# Fitting a Minibinder to a MobA/MobL Family Protein

An arginine stood out from one strand of the target, a MobA/MobL family protein from Xanthomonas axonopodis. An 80-residue minibinder laid its first strand alongside that one and set its second helix against nearby loops. All structures here were modeled rather than measured, so every effect on binding should be read as a prediction.

Target sequence: MAIYHTRIKTYSRAKGHSAIAAAAYRGGYLLTDPTSGARHDYRGRAGIIQSRCLAPAGSPAWADDPQALWAAAEAAERRCNSTVCRDFAVALPHELDDPKRWELVLDIAHRLIERFGFALQASHHRPTKDDLRYFYCHLLATTRRMEASGLTTKTRVLDGRMNGKEEVEWIRAMIAERIKGHLEQAVSTPRKLDPAITRGLRAH

Starting binder: GLEYLVKVELFNEQGKLVATHTLFADDQGRPVFRMTDGKLLTSPDETIKAMEEILKKKNLSPEKLENLMKAVKAMVNAMD

Folding the sequences together gives this model.
């Protein structure tokens, strides 16, 4: 089994970060920061296959809209040094095709949401020019739980000295296990041949 | 070559556009700011300084300038 690394990074205003800019970059969106009035237009960015917001069951409908979600994430924080989002960047196997990688991305995302209660934006990216071996996803999470009333309590379990190491270990183990499971499923399931590949090689 | 990365539009208190900044990506994915004279800035700090000088000329309240500079920093740090 190839080792697929996961980077977990928390973004804070103290370091010049914005959840709106981070989300626009990763999702290839045009997002407007209601506080500053700035419009961040990443729609011309190449290599973003697919992006979608996900939230716990019972969340408000606006949690599915990147503009509303990330504006709410910024508005929920009052301090100039607040954390505003957290990115789980996951290398994905090239052995899966685009739809199968997306199934894996959604599986990982739902398990994170179930455990931590936050909302997130899942973005599926092609390999970068510097490393053609791996596809990637960015699972950009709110630093607060999403409930029917909106964003509520901070997800401090991921910030704390006592809990941080154990939760990071759980996340990495879960991701590794889901990658393994999806790869095993793909090998054991007969695969529909790509029409371009099969025109000269059809076995039937 | 340089690949389009992002366009950021900055508006004043009255909703009027006061600045548009476009970043590109170089071969390594690093942000590159192109000035109007064609000079390329590849340093985040140089880019922030250049944008601040532009915005200071726009007769903005101190609060609005501070908020727009947060947006400029967010733009250059989005890919961190």
């Amino acid at each position: 089994m190839a080792i697929y690394h996961t980077r977990i990074k928390t973004y804070s205003r103290a370091k010049g970060h914005s959840a709106i800019a981070a989300a626009a970059y990763r999702g290839g969106y045009l997002l407007t920061d209601p506080t500053s009035g700035a419009r961040h237009d990443y729609r011309g960015r190449a290599g973003i296959i697919q992006s979608r917001c996900l939230a716990p069951a019972g969340s408000p409908a606006w949690a599915d809209d990147p503009q509303a979600l990330w504006a709410a994430a910024e508005a929920a924080e009052r301090r100039c040094n607040s954390t505003v989002c957290r990115d789980f960047a996951v290398a994905l196997p090239h052995e899966l095709d685009d739809p199968k990688r997306w199934e894996l991305v959604l599986d990982i995302a739902h398990r994170l949401i179930e455990r931590f209660g936050f909302a997130l934006q899942a973005s599926h990216h092609r390999p970068t020019k510097d490393d053609l071996r791996y596809f990637y996803c960015h699972l950009l999470a709110t630093t607060r739980r999403m409930e029917a009333s909106g964003l509520t309590t901070k997800t401090r379990v991921l910030d704390g000295r006592m809990n941080g190491k154990e939760e990071v270990e759980w996340i990495r183990a879960m991701i590794a296990e889901r990658i393994k499971g999806h790869l095993e499923q793909a090998v054991s399931t007969p695969r529909k041949l790509d029409p371009a590949i099969t025109r000269g090689l059809r076995a039937h | 070559g340089l690949e389009y990365l992002v366009k950021v539009e900055l508006f004043n208190e009255q909703g009027k556009l006061v600045a548009t900044h476009t970043l590109f990506a170089d071969d390594q994915g690093r942000p590159v700011f192109r000035m109007t004279d064609g000079k390329l800035l590849t340093s985040p700090d140089e880019t922030i300084k250049a944008m601040e000088e532009i915005l200071k000329k726009k007769n903005l309240s101190p609060e609005k300038l501070e908020n727009l500079m947060k947006a400029v920093k967010a733009m250059v740090n989005a890919m961190d």

Each variant was built on, and compared with, the best design so far.

## The second helix and the tail

The first variant changed binder F to T at position 11 and A to F at position 74. F11 had rested on target R39, while A74 had met target S18 and formed a backbone hydrogen bond with G16. The complex was predicted to be looser. T11 only grazed target G37, and F74 lay against G16, H17 and S18 without the hydrogen bond. Either loss may have mattered.

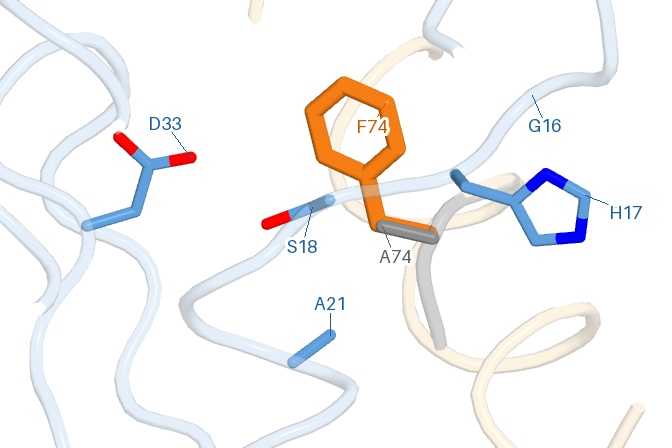
Binder A to F at position 74 near target G16, H17 and S18, with the old side chain gray, the new one orange and target residues blue. Here and below, any dashes link polar atoms that lie close in one sampled model; the description keeps to bonds found in a majority of the models.

Next came A to S at position 71 and A to V at position 78. A71 had skimmed target S36, A38 and H40; A78 had touched target A21 and Y25 and hydrogen-bonded to R26. The modeled grip tightened, and both substitutions were kept. S71 hydrogen-bonded to target D33 and S36, while V78 reached Y42 as well as A21 and Y25. A hydroxyl plausibly suited the polar spot, and extra carbon the greasy one.

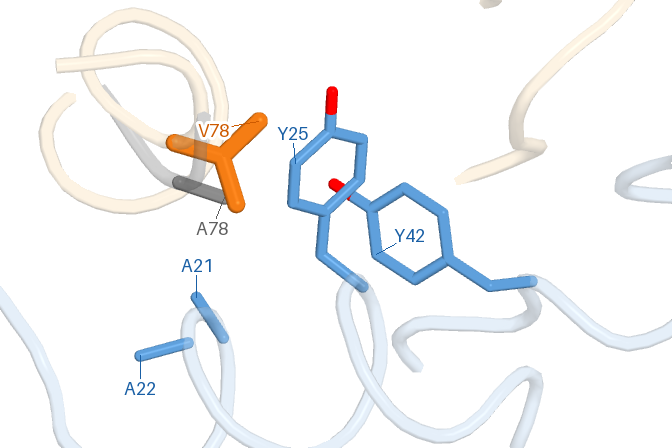
Binder A to V at position 78, with target A21, A22, Y25 and Y42.

## The paired strands and their surroundings

One variant combined E to S at position 9 with V to F at position 78. E9 had held target R39 by a salt bridge and a backbone hydrogen bond, and V78 had sat against the two target tyrosines. The predicted effect was strongly unfavorable, with no reliable binding pose. Serine could not supply the charge, and phenylalanine may have been too bulky.

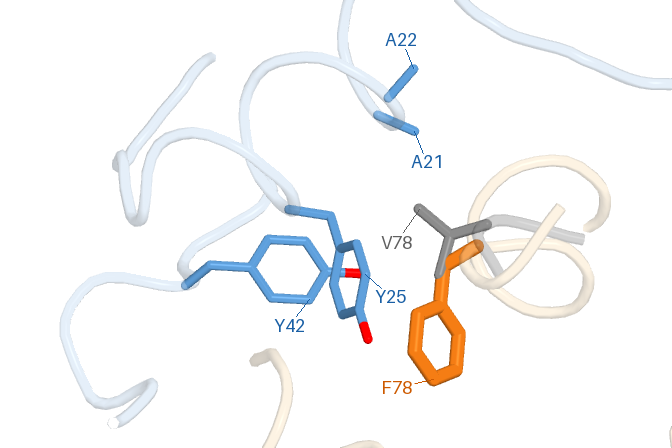
Binder V to F at position 78, with target A21, A22, Y25 and Y42.

Another paired E to Y at position 9, the partner of target R39, with L to E at position 23, which had brushed target Y42. Its predicted grip was far looser, and its placement uncertain. Besides removing the salt bridge, it put a charge at a formerly hydrophobic position, possibly disturbing the binder's fold.

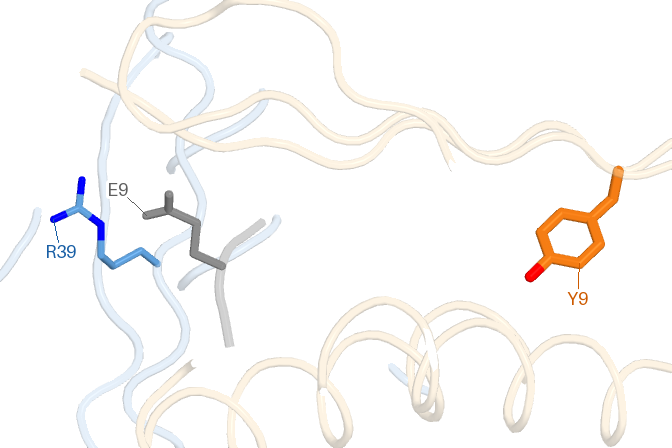
Binder E to Y at position 9 beside target R39, with the variant overlaid on the earlier pose.

On the helix, N became H at position 67 and K became E at position 73. N67 had lain against target T35 and S36, and K73 had hardly reached target G16. The computed complex was tighter, so both were carried forward. The new residues touched the same partners, leaving the gain unexplained by contacts.

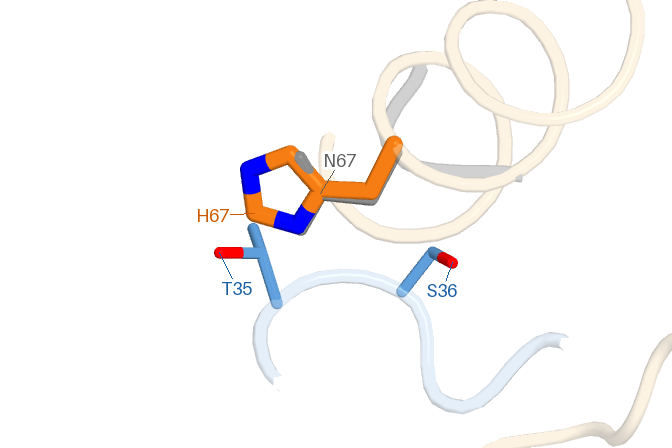
Binder N to H at position 67, with target T35 and S36.

E to W at position 9 was then tried with S to K at position 71, replacing the partners of target R39 and of target D33 and S36. The predicted grip loosened sharply, and no dependable pose emerged. Lysine might have paired with D33, but was perhaps too long for the space; the salt bridge to R39 was also gone.

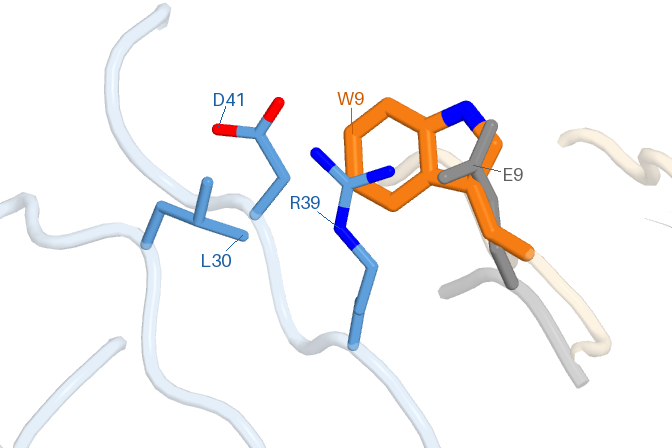
Binder E to W at position 9, overlaid on the earlier pose, with target L30, R39 and D41.

The next substitutions were L to P at position 23, at the edge of target Y42, and S to I at position 71, between target D33 and S36. The modeled effect was highly unfavorable, again without a trustworthy pose. Proline tends to disrupt strands, and isoleucine lacks serine's hydroxyl, so either could have been responsible.

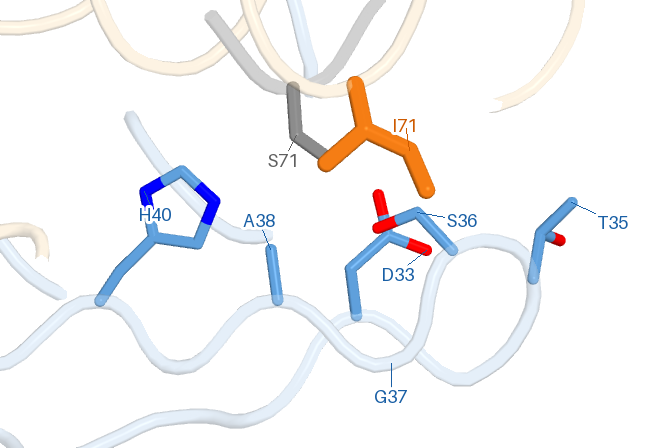
Binder S to I at position 71, overlaid on the earlier pose, with target D33, T35, S36 and H40.

## Around target Y42

V to G at position 6 came with M to F at position 75. V6 had pressed on target D41 and Y42, whereas M75 had only skirted target H40 and Y42. The predicted grip was much tighter, making this the best design so far. G6 made little contact, but F75 settled against Y42, binder K7 against target D41, and binder Y4 against target G44. Binder V78 no longer leaned on Y42. Removing the valine may have made room for the ring and let the strands draw closer.

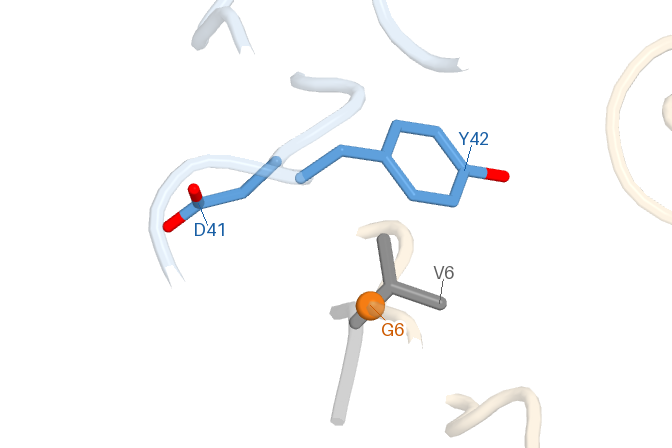
Binder V to G at position 6, with target D41 and Y42.

Then L became Y at position 5 and G became L at position 6. L5 had lightly touched target Y25, Y42, G44 and R45, and G6 had grazed D41 and Y42. The complex was predicted to be far looser. L6 met target Y25 and Y42, but Y5 scarcely reached G44, and binder Y4 lost its packing there. Although binder E3 gained a salt bridge to target K129, the added bulk probably hindered the strand's fit.

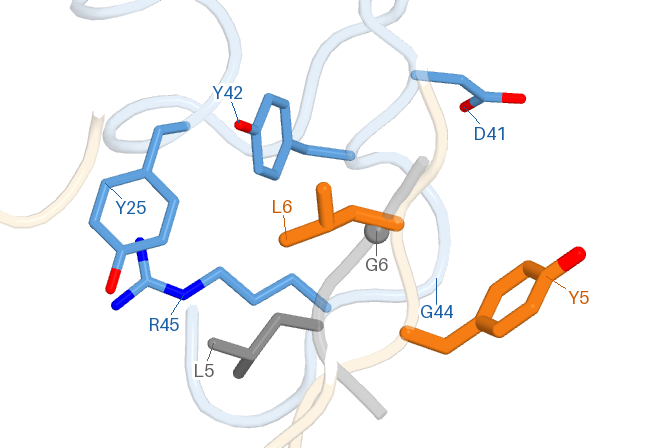
Binder L to Y at position 5 and G to L at position 6, with target Y25, D41, Y42, G44 and R45.

## The rim and the central strand

Binder E to Y at position 3 and E to S at position 73 replaced residues with only glancing contacts, to target A46 and G16 respectively. The modeled grip neither tightened nor loosened appreciably, and the variant was set aside. Y3 lay on target K129, while S73 stayed marginal. Both positions were probably too peripheral to matter much.

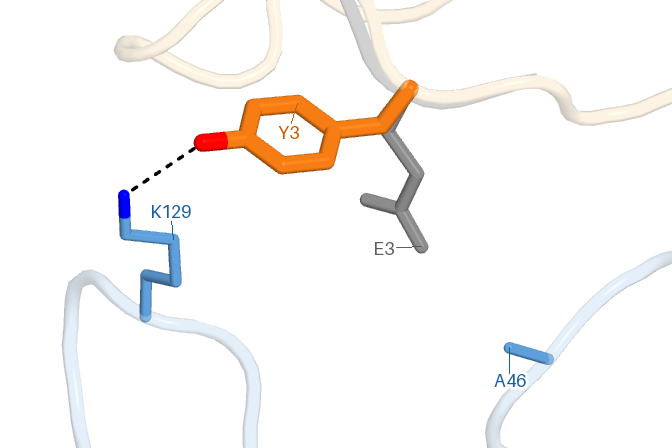
Binder E to Y at position 3, with target A46 and K129.

E to Y at position 9, opposite target R39, returned with V to Y at position 78, which had rested on target A21 and Y25. The predicted effect was severely unfavorable, with no credible pose. Salt bridge loss and a crowding ring were again both possible causes.

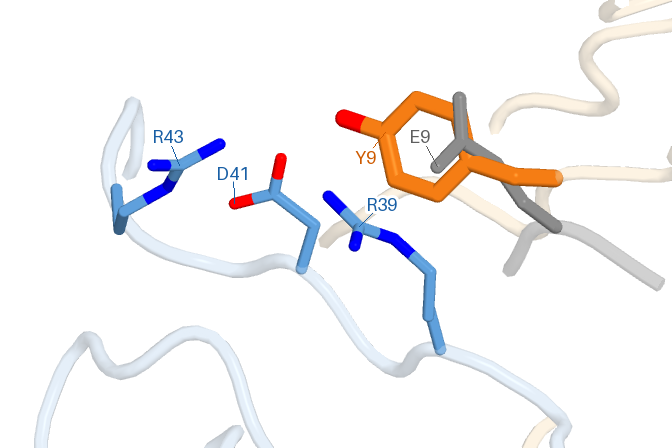
Binder E to Y at position 9, overlaid on the earlier pose, with target R39, D41 and R43.

H to M at position 67 accompanied D to I at position 80. H67 had contacted target T35 and S36, and D80 had hydrogen-bonded to target Y11 and H17. The predicted grip was essentially unchanged, and neither substitution was kept. M67 retained the same neighbors, while the I80 backbone bonded to target K9 instead. The chain's end seemed adaptable.

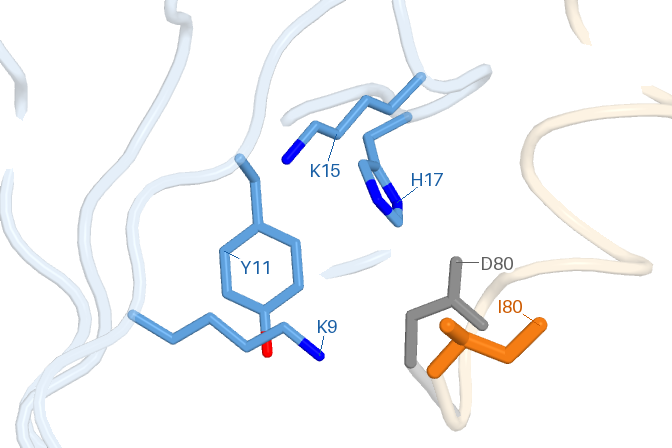
Binder D to I at position 80, with target K9, Y11, K15 and H17.

Next were D to E at position 27, which had formed a salt bridge with target K129, and N to L at position 77, which had hydrogen-bonded to the backbone of target K15. The computed complex was about as tight as before, so the variant was not adopted. E27 barely reached K129, and L77 rested on target G16. New packing may have offset the lost polar links.

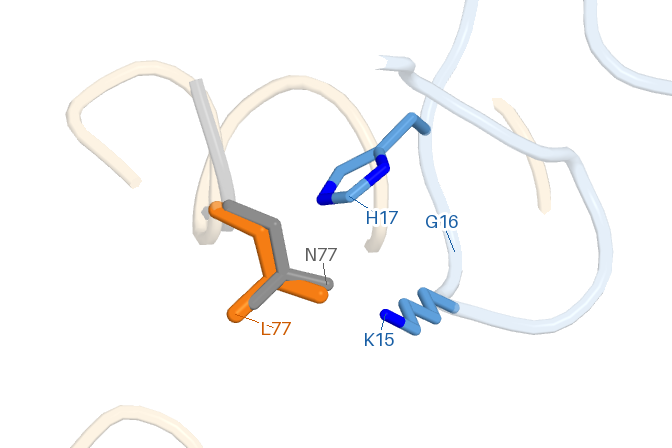
Binder N to L at position 77, with target K15, G16 and H17.

L to T at position 5 and M to L at position 79 altered two neighbors of target Y25, the first only lightly engaged. The modeled grip hardly shifted, and the best design so far stood. T5 met target Y25, Y42 and R45, and L79 stayed on Y25. Both sites apparently tolerated these modest side chains.

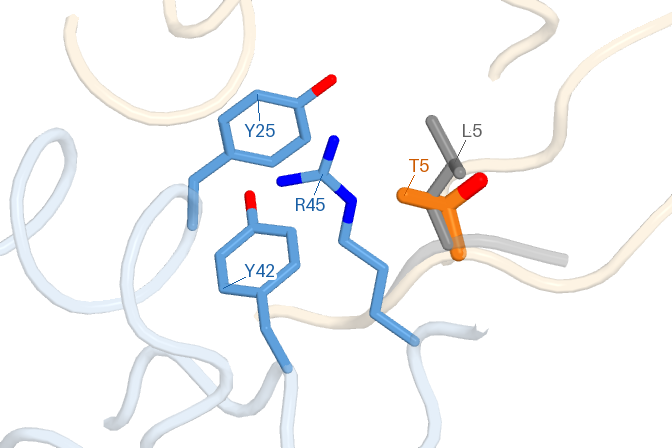
Binder L to T at position 5, with target Y25, Y42 and R45.

E to D at position 9 and D to G at position 80 replaced the partners of target R39 and of target Y11 and H17. The predicted effect was strongly unfavorable, with no convincing pose. Aspartate kept the charge but may have been too short to reach R39, though glycine could also have contributed by making the tail more flexible.

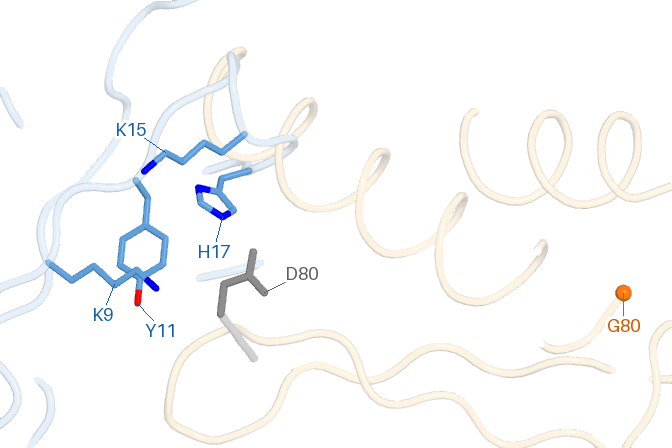
Binder D to G at position 80, overlaid on the earlier pose, with target K9, Y11, K15 and H17.

## What the target wants from a binder

The best design overall carried G6, H67, S71, E73, F75 and V78. It had a confidently modeled interface and was predicted to bind far better than the start.

Final binder: GLEYLGKVELFNEQGKLVATHTLFADDQGRPVFRMTDGKLLTSPDETIKAMEEILKKKNLSPEKLEHLMKSVEAFVNVMD

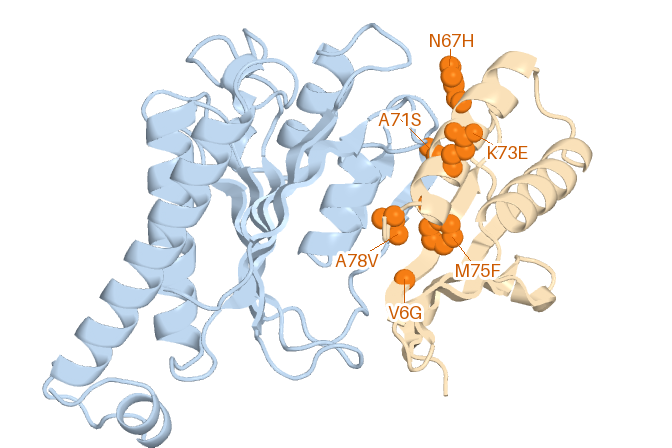
The whole final complex, with the target pale blue, the binder pale orange and side chains that differ from the start as orange spheres.

The predictions favor a binder strand paired through K7 and E9 with the backbone of target D41 and R39, with glutamate at position 9 for the salt bridge. Every variant lacking that glutamate fared far worse, although each carried a second substitution. They also favor glycine at binder position 6 together with phenylalanine at 75 against target Y42, a small hydroxyl at 71 for target D33 and S36, and a compact hydrophobic residue at 78 against target A21 and Y25.

Binder positions 3, 27, 77 and 79 appeared more forgiving. With the caveat that substitutions came in pairs, the predictions argue against bulk at 6, 71 and 74, aromatic rings at 5 and 78, replacing F11 with a small residue, and charge or proline at 23.